The target is a treble clef zinc finger domain-containing protein from Bacillota.

Target sequence: MPQNQEKEVICMKRLTEQNKLINRFPEITEEFDAEKNTIDINSLSYGSGKKVWWKCPNCGQPWEAAIFNRTLNNQGCPYCASKNPKASAVNCVATRLPHLLPFWDYNRNGDVTPWNTCHQSHKKVWWICPDNSEHRYLASVQLRSKGFGKCPICKKEKRGQRKNKKRKGKE

Starting binder sequence: GIEEFPPGMQRLLRRLLRALRTDIDEAEEYLEFFYLFEEEGGLSDPRLRRRMREILEEAERIVRRRRQ

Backbone model:
Amino acid sequence: MPQNQEKEVICMKRLTEQNKLINRFPEITEEFDAEKNTIDINSLSYGSGKKVWWKCPNCGQPWEAAIFNRTLNNQGCPYCASKNPKASAVNCVATRLPHLLPFWDYNRNGDVTPWNTCHQSHKKVWWICPDNSEHRYLASVQLRSKGFGKCPICKKEKRGQRKNKKRKGKE
Amino acid sequence: GIEEFPPGMQRLLRRLLRALRTDIDEAEEYLEFFYLFEEEGGLSDPRLRRRMREILEEAERIVRRRRQ
Repeated sequence: MPQNQEKEVICMKRLTEQNKLINRFPEITEEFDAEKNTIDINSLSYGSGKKVWWKCPNCGQPWEAAIFNRTLNNQGCPYCASKNPKASAVNCVATRLPHLLPFWDYNRNGDVTPWNTCHQSHKKVWWICPDNSEHRYLASVQLRSKGFGKCPICKKEKRGQRKNKKRKGKE
Repeated sequence: GIEEFPPGMQRLLRRLLRALRTDIDEAEEYLEFFYLFEEEGGLSDPRLRRRMREILEEAERIVRRRRQ
């Protein structure tokens, strides 16, 4: 017998109803972006390596991913990812945190801008202290979004002043 | 070794190799995926396609031996 006979159960050679993407993983097929894709979704197996366009039901952003990364690696929308999300018009600092824009240090951050940085980013960027514009400091975007990541220079000056006054008063 | 493959493939290959030792039914499910992937042309790098084929052939031998 040919070598293909020895793989009768294990080695699927072609598209079947059981291995079609739409039948095996129906939950993600609504995310297939029919407007951006030219390939027929019914012609795809769940194991295909073809990169196709998806549209996120949560944020509406399109992205490309290989079929198998969606089905077997659980790769979801990169803009809604909990770890290292990509910046988009929906999730960037400029859109989600407009109150922080006056305190973004554009000169020091250079090509890193509020429009290309996700509001949940753990990346540390340069900020202008709201209380003293001479203070410039690094803090993560994600912490600033939660009201943390305040100016450490102000904290150091405050602590130093308090300690100096306390020691002078005792002496 | 497996480090040469794209990250998505590395993850799936590691799962296949683990399943070959621990759960042969699961290993067969990963083999089905790899054959579907290879049938569409597989990886673009011919050297990696050849290495993938070698890995899959060994995996099939292991599964066949376990099923006897």

All structures and effects on binding described here are inferred by computation, not observed in experiments.

The first mutant carries E28D and L31Y, and is predicted to bind far worse than the template, meaning the best design so far (here, the starting binder). Both swaps lie in binder helix 2, where E28 makes no steady contact with the target and L31 only grazes target I10. The mutant cannot be placed reliably on the target. Tyrosine may be too bulky for this edge of the interface, but such sparse contacts do not explain so large a loss.

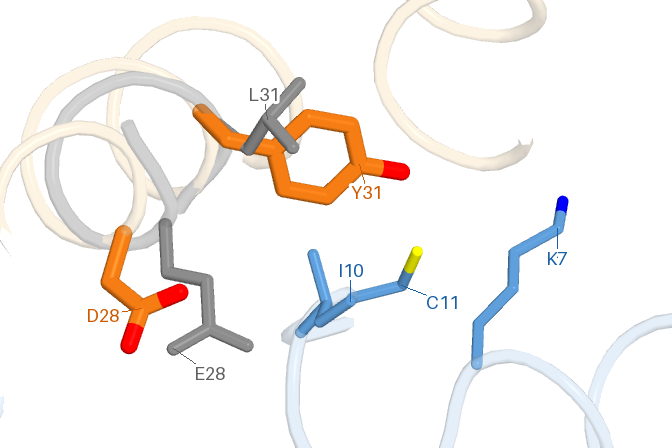
E28D and L31Y overlaid on the template's pose near target K7, I10 and C11, with old side chains in gray, new ones in orange and target residues in blue. Only one of the repeated predictions is pictured each time, with dashes for its possible hydrogen bonds; some don't hold up in repeat predictions, and the text doesn't count them.

F37I, also in helix 2, is predicted to be strongly deleterious. The template's F37 rests against target G49 and F68, whereas the mutant has no dependable binding mode. Glycine leaves its backbone accessible, so a flat ring probably fits this surface in a way that a short, branched side chain cannot.

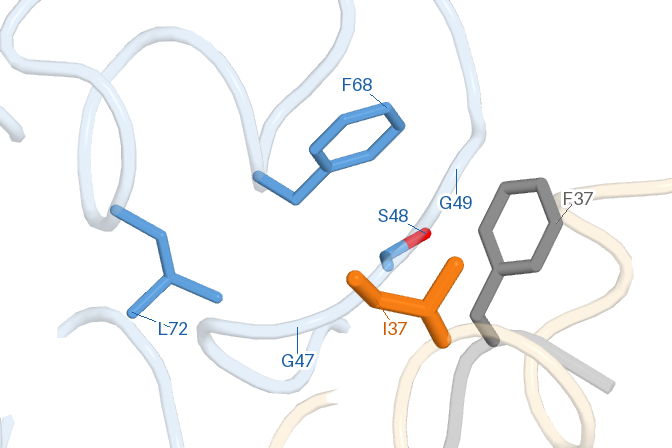
F37I beside target G47, S48, G49, F68 and L72.

With M9W, F37S and E40Q together, the binder ranks far worse. In the template, M9 of helix 1 joins F37 against target F68, while the loop residue E40 forms a hydrogen bond to target S48 and a salt bridge to target K50. No convincing complex emerges after the swaps. The lost ring, the lost charge or the bulk of tryptophan could each be responsible.

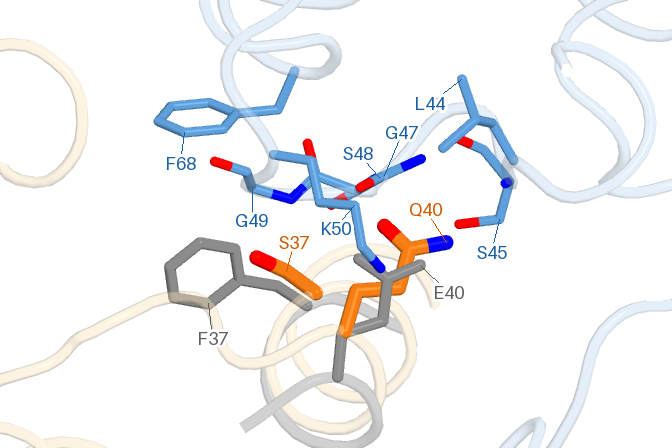
E40Q and F37S overlaid on the template's pose near target S48, G49, K50 and F68.

The helix 2 pair E28L and L36H is predicted to bind much worse. Binder E28 has no regular partner, but L36 nestles against target N19, S45 and Y46. Polar histidine may be a poor substitute in that niche, although the mutant's placement is uncertain and the two swaps are not separated.

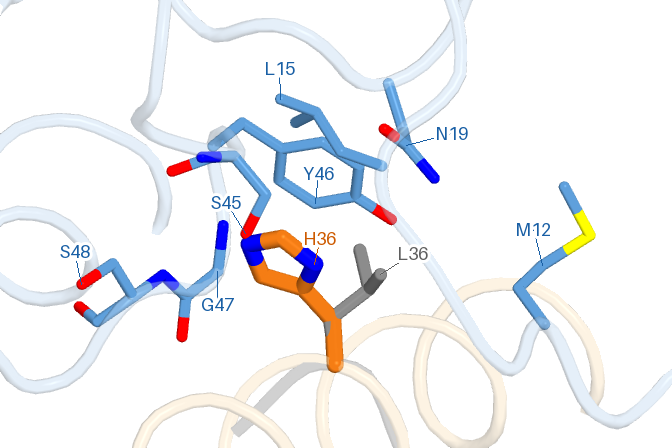
L36H overlaid on the template's pose near target N19, S45 and Y46.

In helix 1, the combination of G8A, R11E and R15Y is predicted to be highly deleterious. All three positions face target N73: binder G8 makes a backbone hydrogen bond to it, R11 brushes it, and R15 hydrogen-bonds both to it and to the backbone of target L72. The mutant yields no trustworthy pose. Plausibly, tyrosine cannot reproduce arginine's bonds, or the methyl group of alanine crowds a close approach.

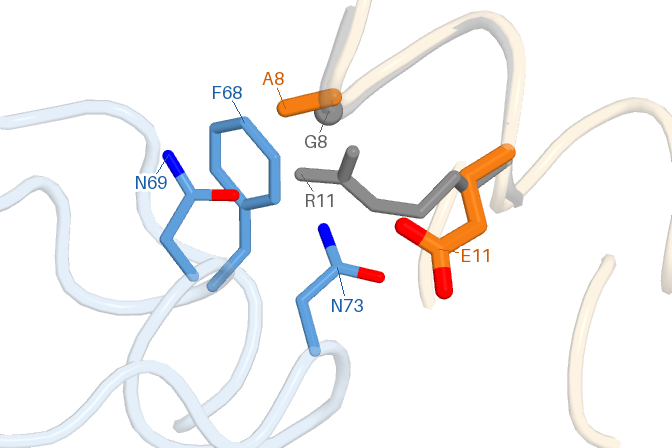
G8A and R11E overlaid on the template's pose near target F68, N69 and N73.

A mutant bearing E32D, Y35R and E60V ranks worse. Binder E32 lies against target Y46 and hydrogen-bonds to it, but the shorter D32 scarcely reaches it. Binder Y35 leans on target C11, whereas R35 finds no lasting partner. Position 60, in helix 3, has no steady target contact in either form. The losses in helix 2 seem to outweigh a new contact between binder R11 and target N73.

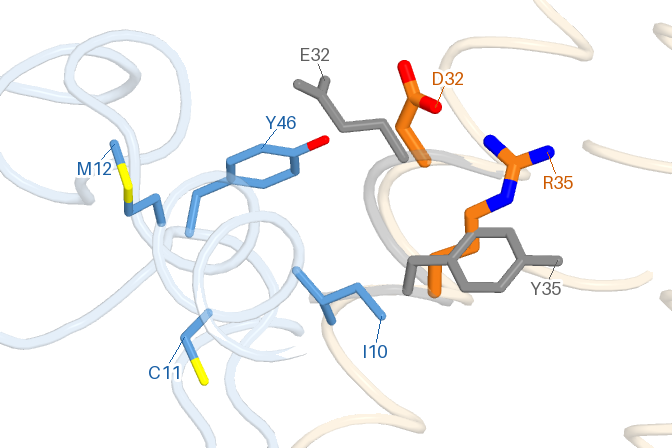
E32D and Y35R beside target I10, C11, M12 and Y46.

The single swap F33I is predicted to bind far worse. From helix 2, F33 spans target G47, F68 and L72, and with isoleucine the complex is no longer well defined. Since both side chains are hydrophobic, the reach and shape of the phenyl ring probably matter here.

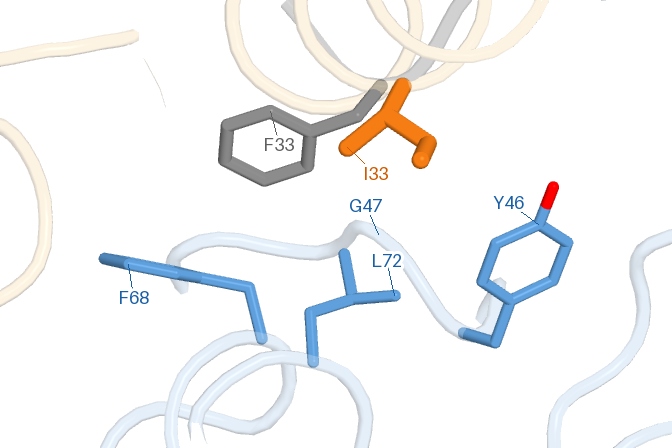
F33I among target Y46, G47, F68 and L72.

Combining E29K, F33W and E39K gives a mutant that ranks much worse. In the template, E29 skims target Y46, while E39 contacts target K13 and R14 and hydrogen-bonds to the latter's backbone. The mutant has no reliable pose to inspect. Tryptophan may overfill the space that suits phenylalanine, and K39 may be repelled by the two basic target residues.

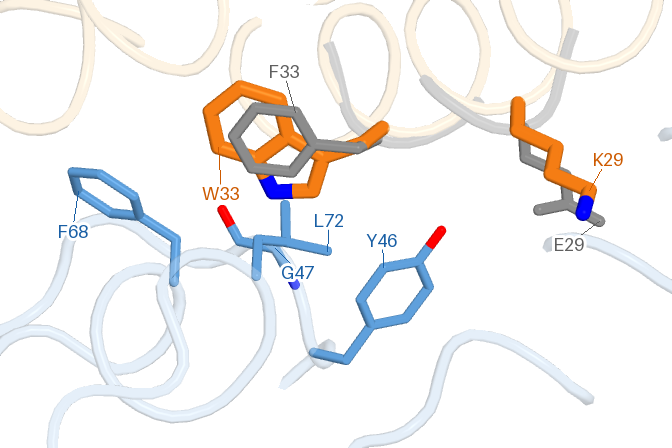
F33W and E29K beside target Y46, G47, F68 and L72.

L12I, in helix 1, is predicted to be beneficial, and this mutant becomes the template. Both isomers contact target F68, L72 and N73, so no new partner accounts for the gain. Branching closer to the backbone may simply fit this largely hydrophobic patch more snugly.

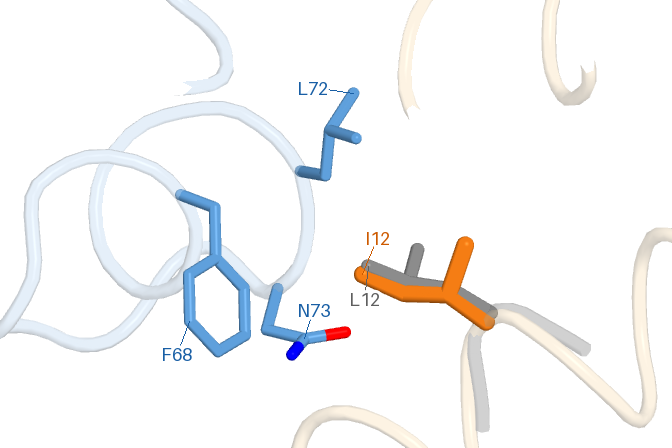
L12I against target F68, L72 and N73.

Adding F33V and Y35F to the new template is predicted to be strongly deleterious. Valine removes the ring that covers target G47, F68 and L72, while Y35F takes the hydroxyl from a side chain now resting on target K13. The binder's position becomes uncertain. Given the result for F33I, valine is the likelier cause.

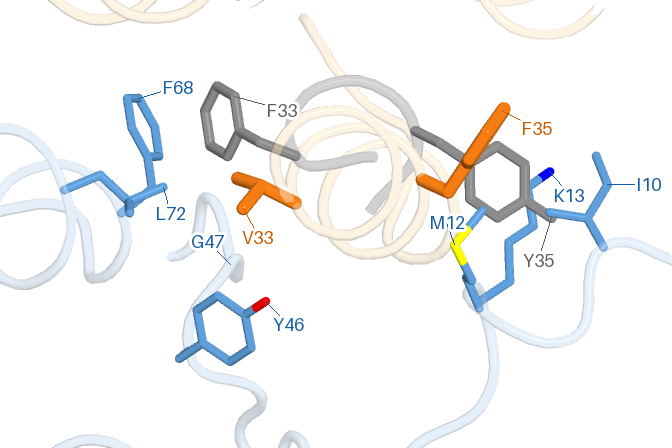
F33V and Y35F near target K13, G47, F68 and L72.

The mutant with M9L, I12H and L36Q ranks far worse. The template sets M9 and I12 against target F68, and L36 against target N19, S45 and Y46. Two of these hydrophobic side chains turn polar at once, which may be why no credible complex is found, though no single swap can be blamed.

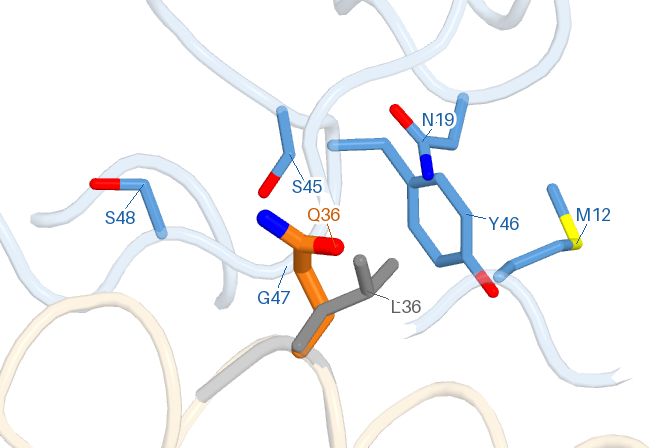
L36Q overlaid on the template's pose near target N19, S45 and Y46.

Together, I12V and L36M are predicted to make binding much worse. Binder V12 keeps target L72 but loses F68 and N73, and binder M36 keeps target N19 and Y46 but loses S45. Binder E32 also parts from target Y46. Even conservative swaps appear costly when they leave these surfaces less well covered.

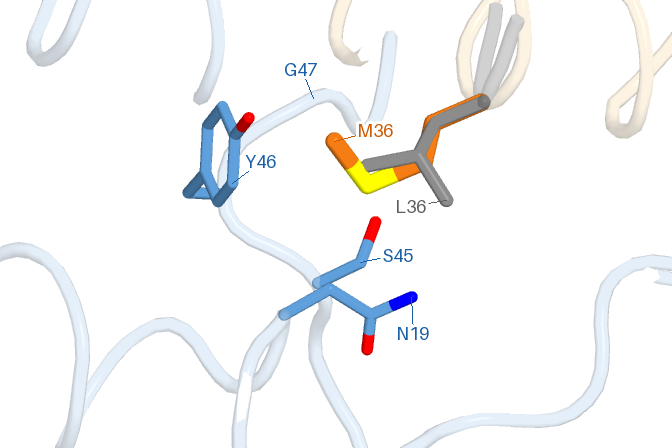
L36M near target N19, S45, Y46 and G47, with the old binder overlaid on the new pose.

The pair M9I and E40D is predicted to bind better, and both swaps join I12 in the template. Binder I9 contacts target F68 as methionine did. D40 preserves glutamate's hydrogen bonds to target S48 and the G49 backbone, along with the salt bridge to target K50. It also settles against K50 and hydrogen-bonds to that residue's backbone. The shorter acid seems to suit this target loop, although its effect is not separated from that of M9I.

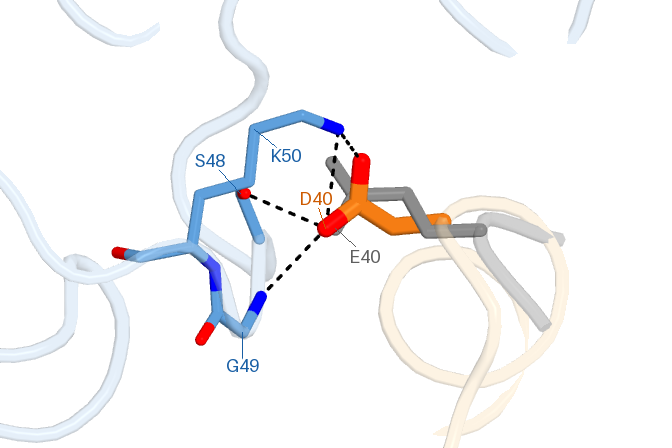
E40D beside target S48, G49 and K50.

F37Y with I62T is predicted to be neutral, so the template stands. Binder Y37 covers target G49 and F68 just as phenylalanine does, and position 62, in helix 3, has no steady target contact before or after.

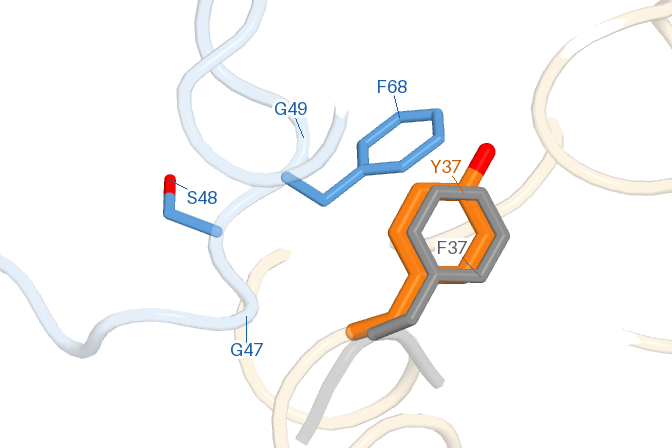
F37Y beside target G47, S48, G49 and F68.

On its own, F37Y ranks about the same as the template and is not retained. The ring again meets target G49 and F68. Set beside F37I, this suggests that the site needs an aromatic ring and is indifferent to the hydroxyl.

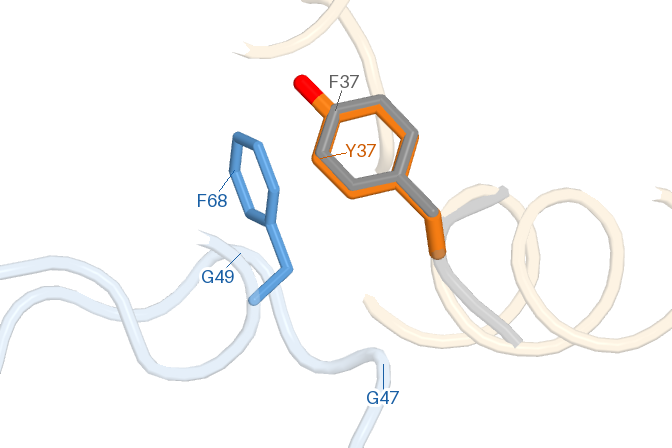
F37Y with target G47, G49 and F68.

The swaps I12L, E38Q and M52D are jointly predicted to be deleterious. Binder L12 still contacts target F68, L72 and N73, and neither position 38 in helix 2 nor position 52 in helix 3 engages the target. Undoing the favorable L12I probably contributes, and a charge at position 52 might also unsettle the binder's own fold.

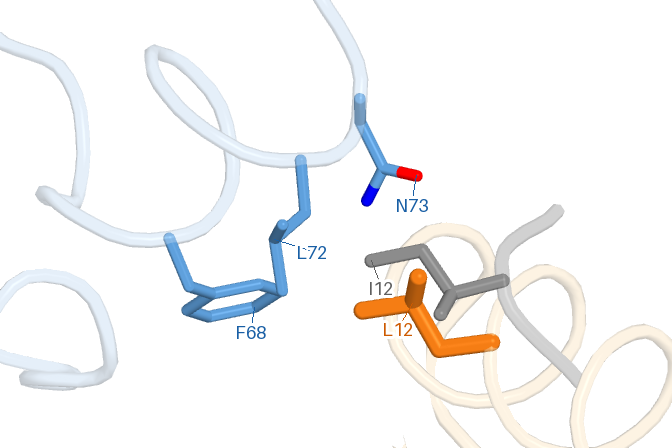
I12L against target F68, L72 and N73.

A mutant combining I9S, F37Y and S44D ranks better and becomes the template. Binder S9 only grazes target F68, against which I9 was packed; Y37 retains the contacts with target G49 and F68; and binder loop position 44 has no steady partner in either form. Elsewhere, binder D40 gains a backbone-to-backbone hydrogen bond with target G49 but loses its packing against target S48, and binder E32 lets go of target Y46. These mixed changes do not clearly explain the gain. Because F37Y alone is neutral, the other swaps or the combination probably account for it.

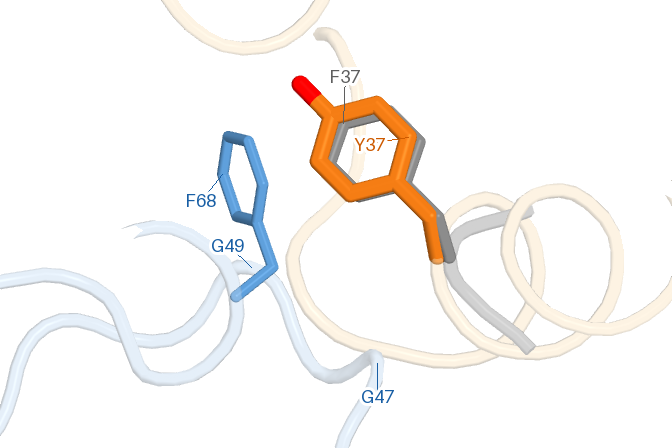
F37Y near target G47, G49 and F68.

This last template is the best design overall. It differs from the start by M9S, L12I, F37Y, E40D and S44D, has a confidently modelled interface, and is predicted to bind far better.

Final binder sequence: GIEEFPPGSQRILRRLLRALRTDIDEAEEYLEFFYLYEEDGGLDDPRLRRRMREILEEAERIVRRRRQ

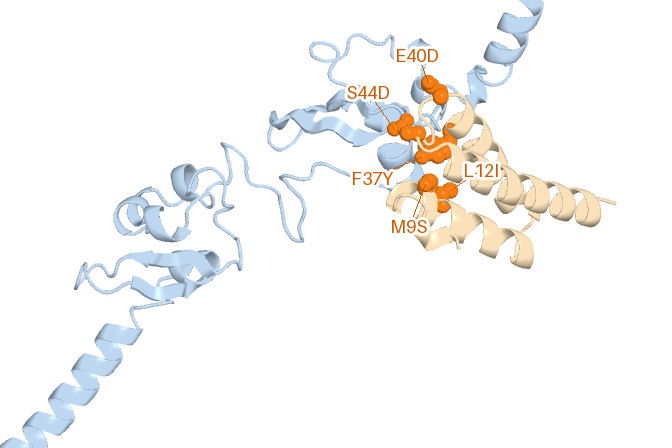
The final complex, with the target in pale blue, the binder in pale orange and side chains that differ from the start as orange spheres.

The predictions favor a binder that surrounds target F68 and L72 and the nearby glycines with closely fitted side chains: isoleucine at binder position 12, phenylalanine at 33, and phenylalanine or tyrosine at 37. Beside these, they favor leucine at 36, against target N19, S45 and Y46. Polar contacts flank this core. Binder G8 and R15 hydrogen-bond to target N73, and an acid at binder position 40, probably best as aspartate, engages the target loop from S48 to K50. Binder Y35 and E39 rest against target R14, while a large side chain at binder position 9 and the contacts of binder E32 appear dispensable.

The predictions argue most clearly against replacing the ring at binder position 33 or 37 with a branched aliphatic side chain. On the weaker evidence of combined swaps, they also disfavor tryptophan at 33, smaller or polar residues at 12, polar residues or methionine at 36, loss of the arginine at 15 or the acid at 40, and a positive charge facing target K13 and R14.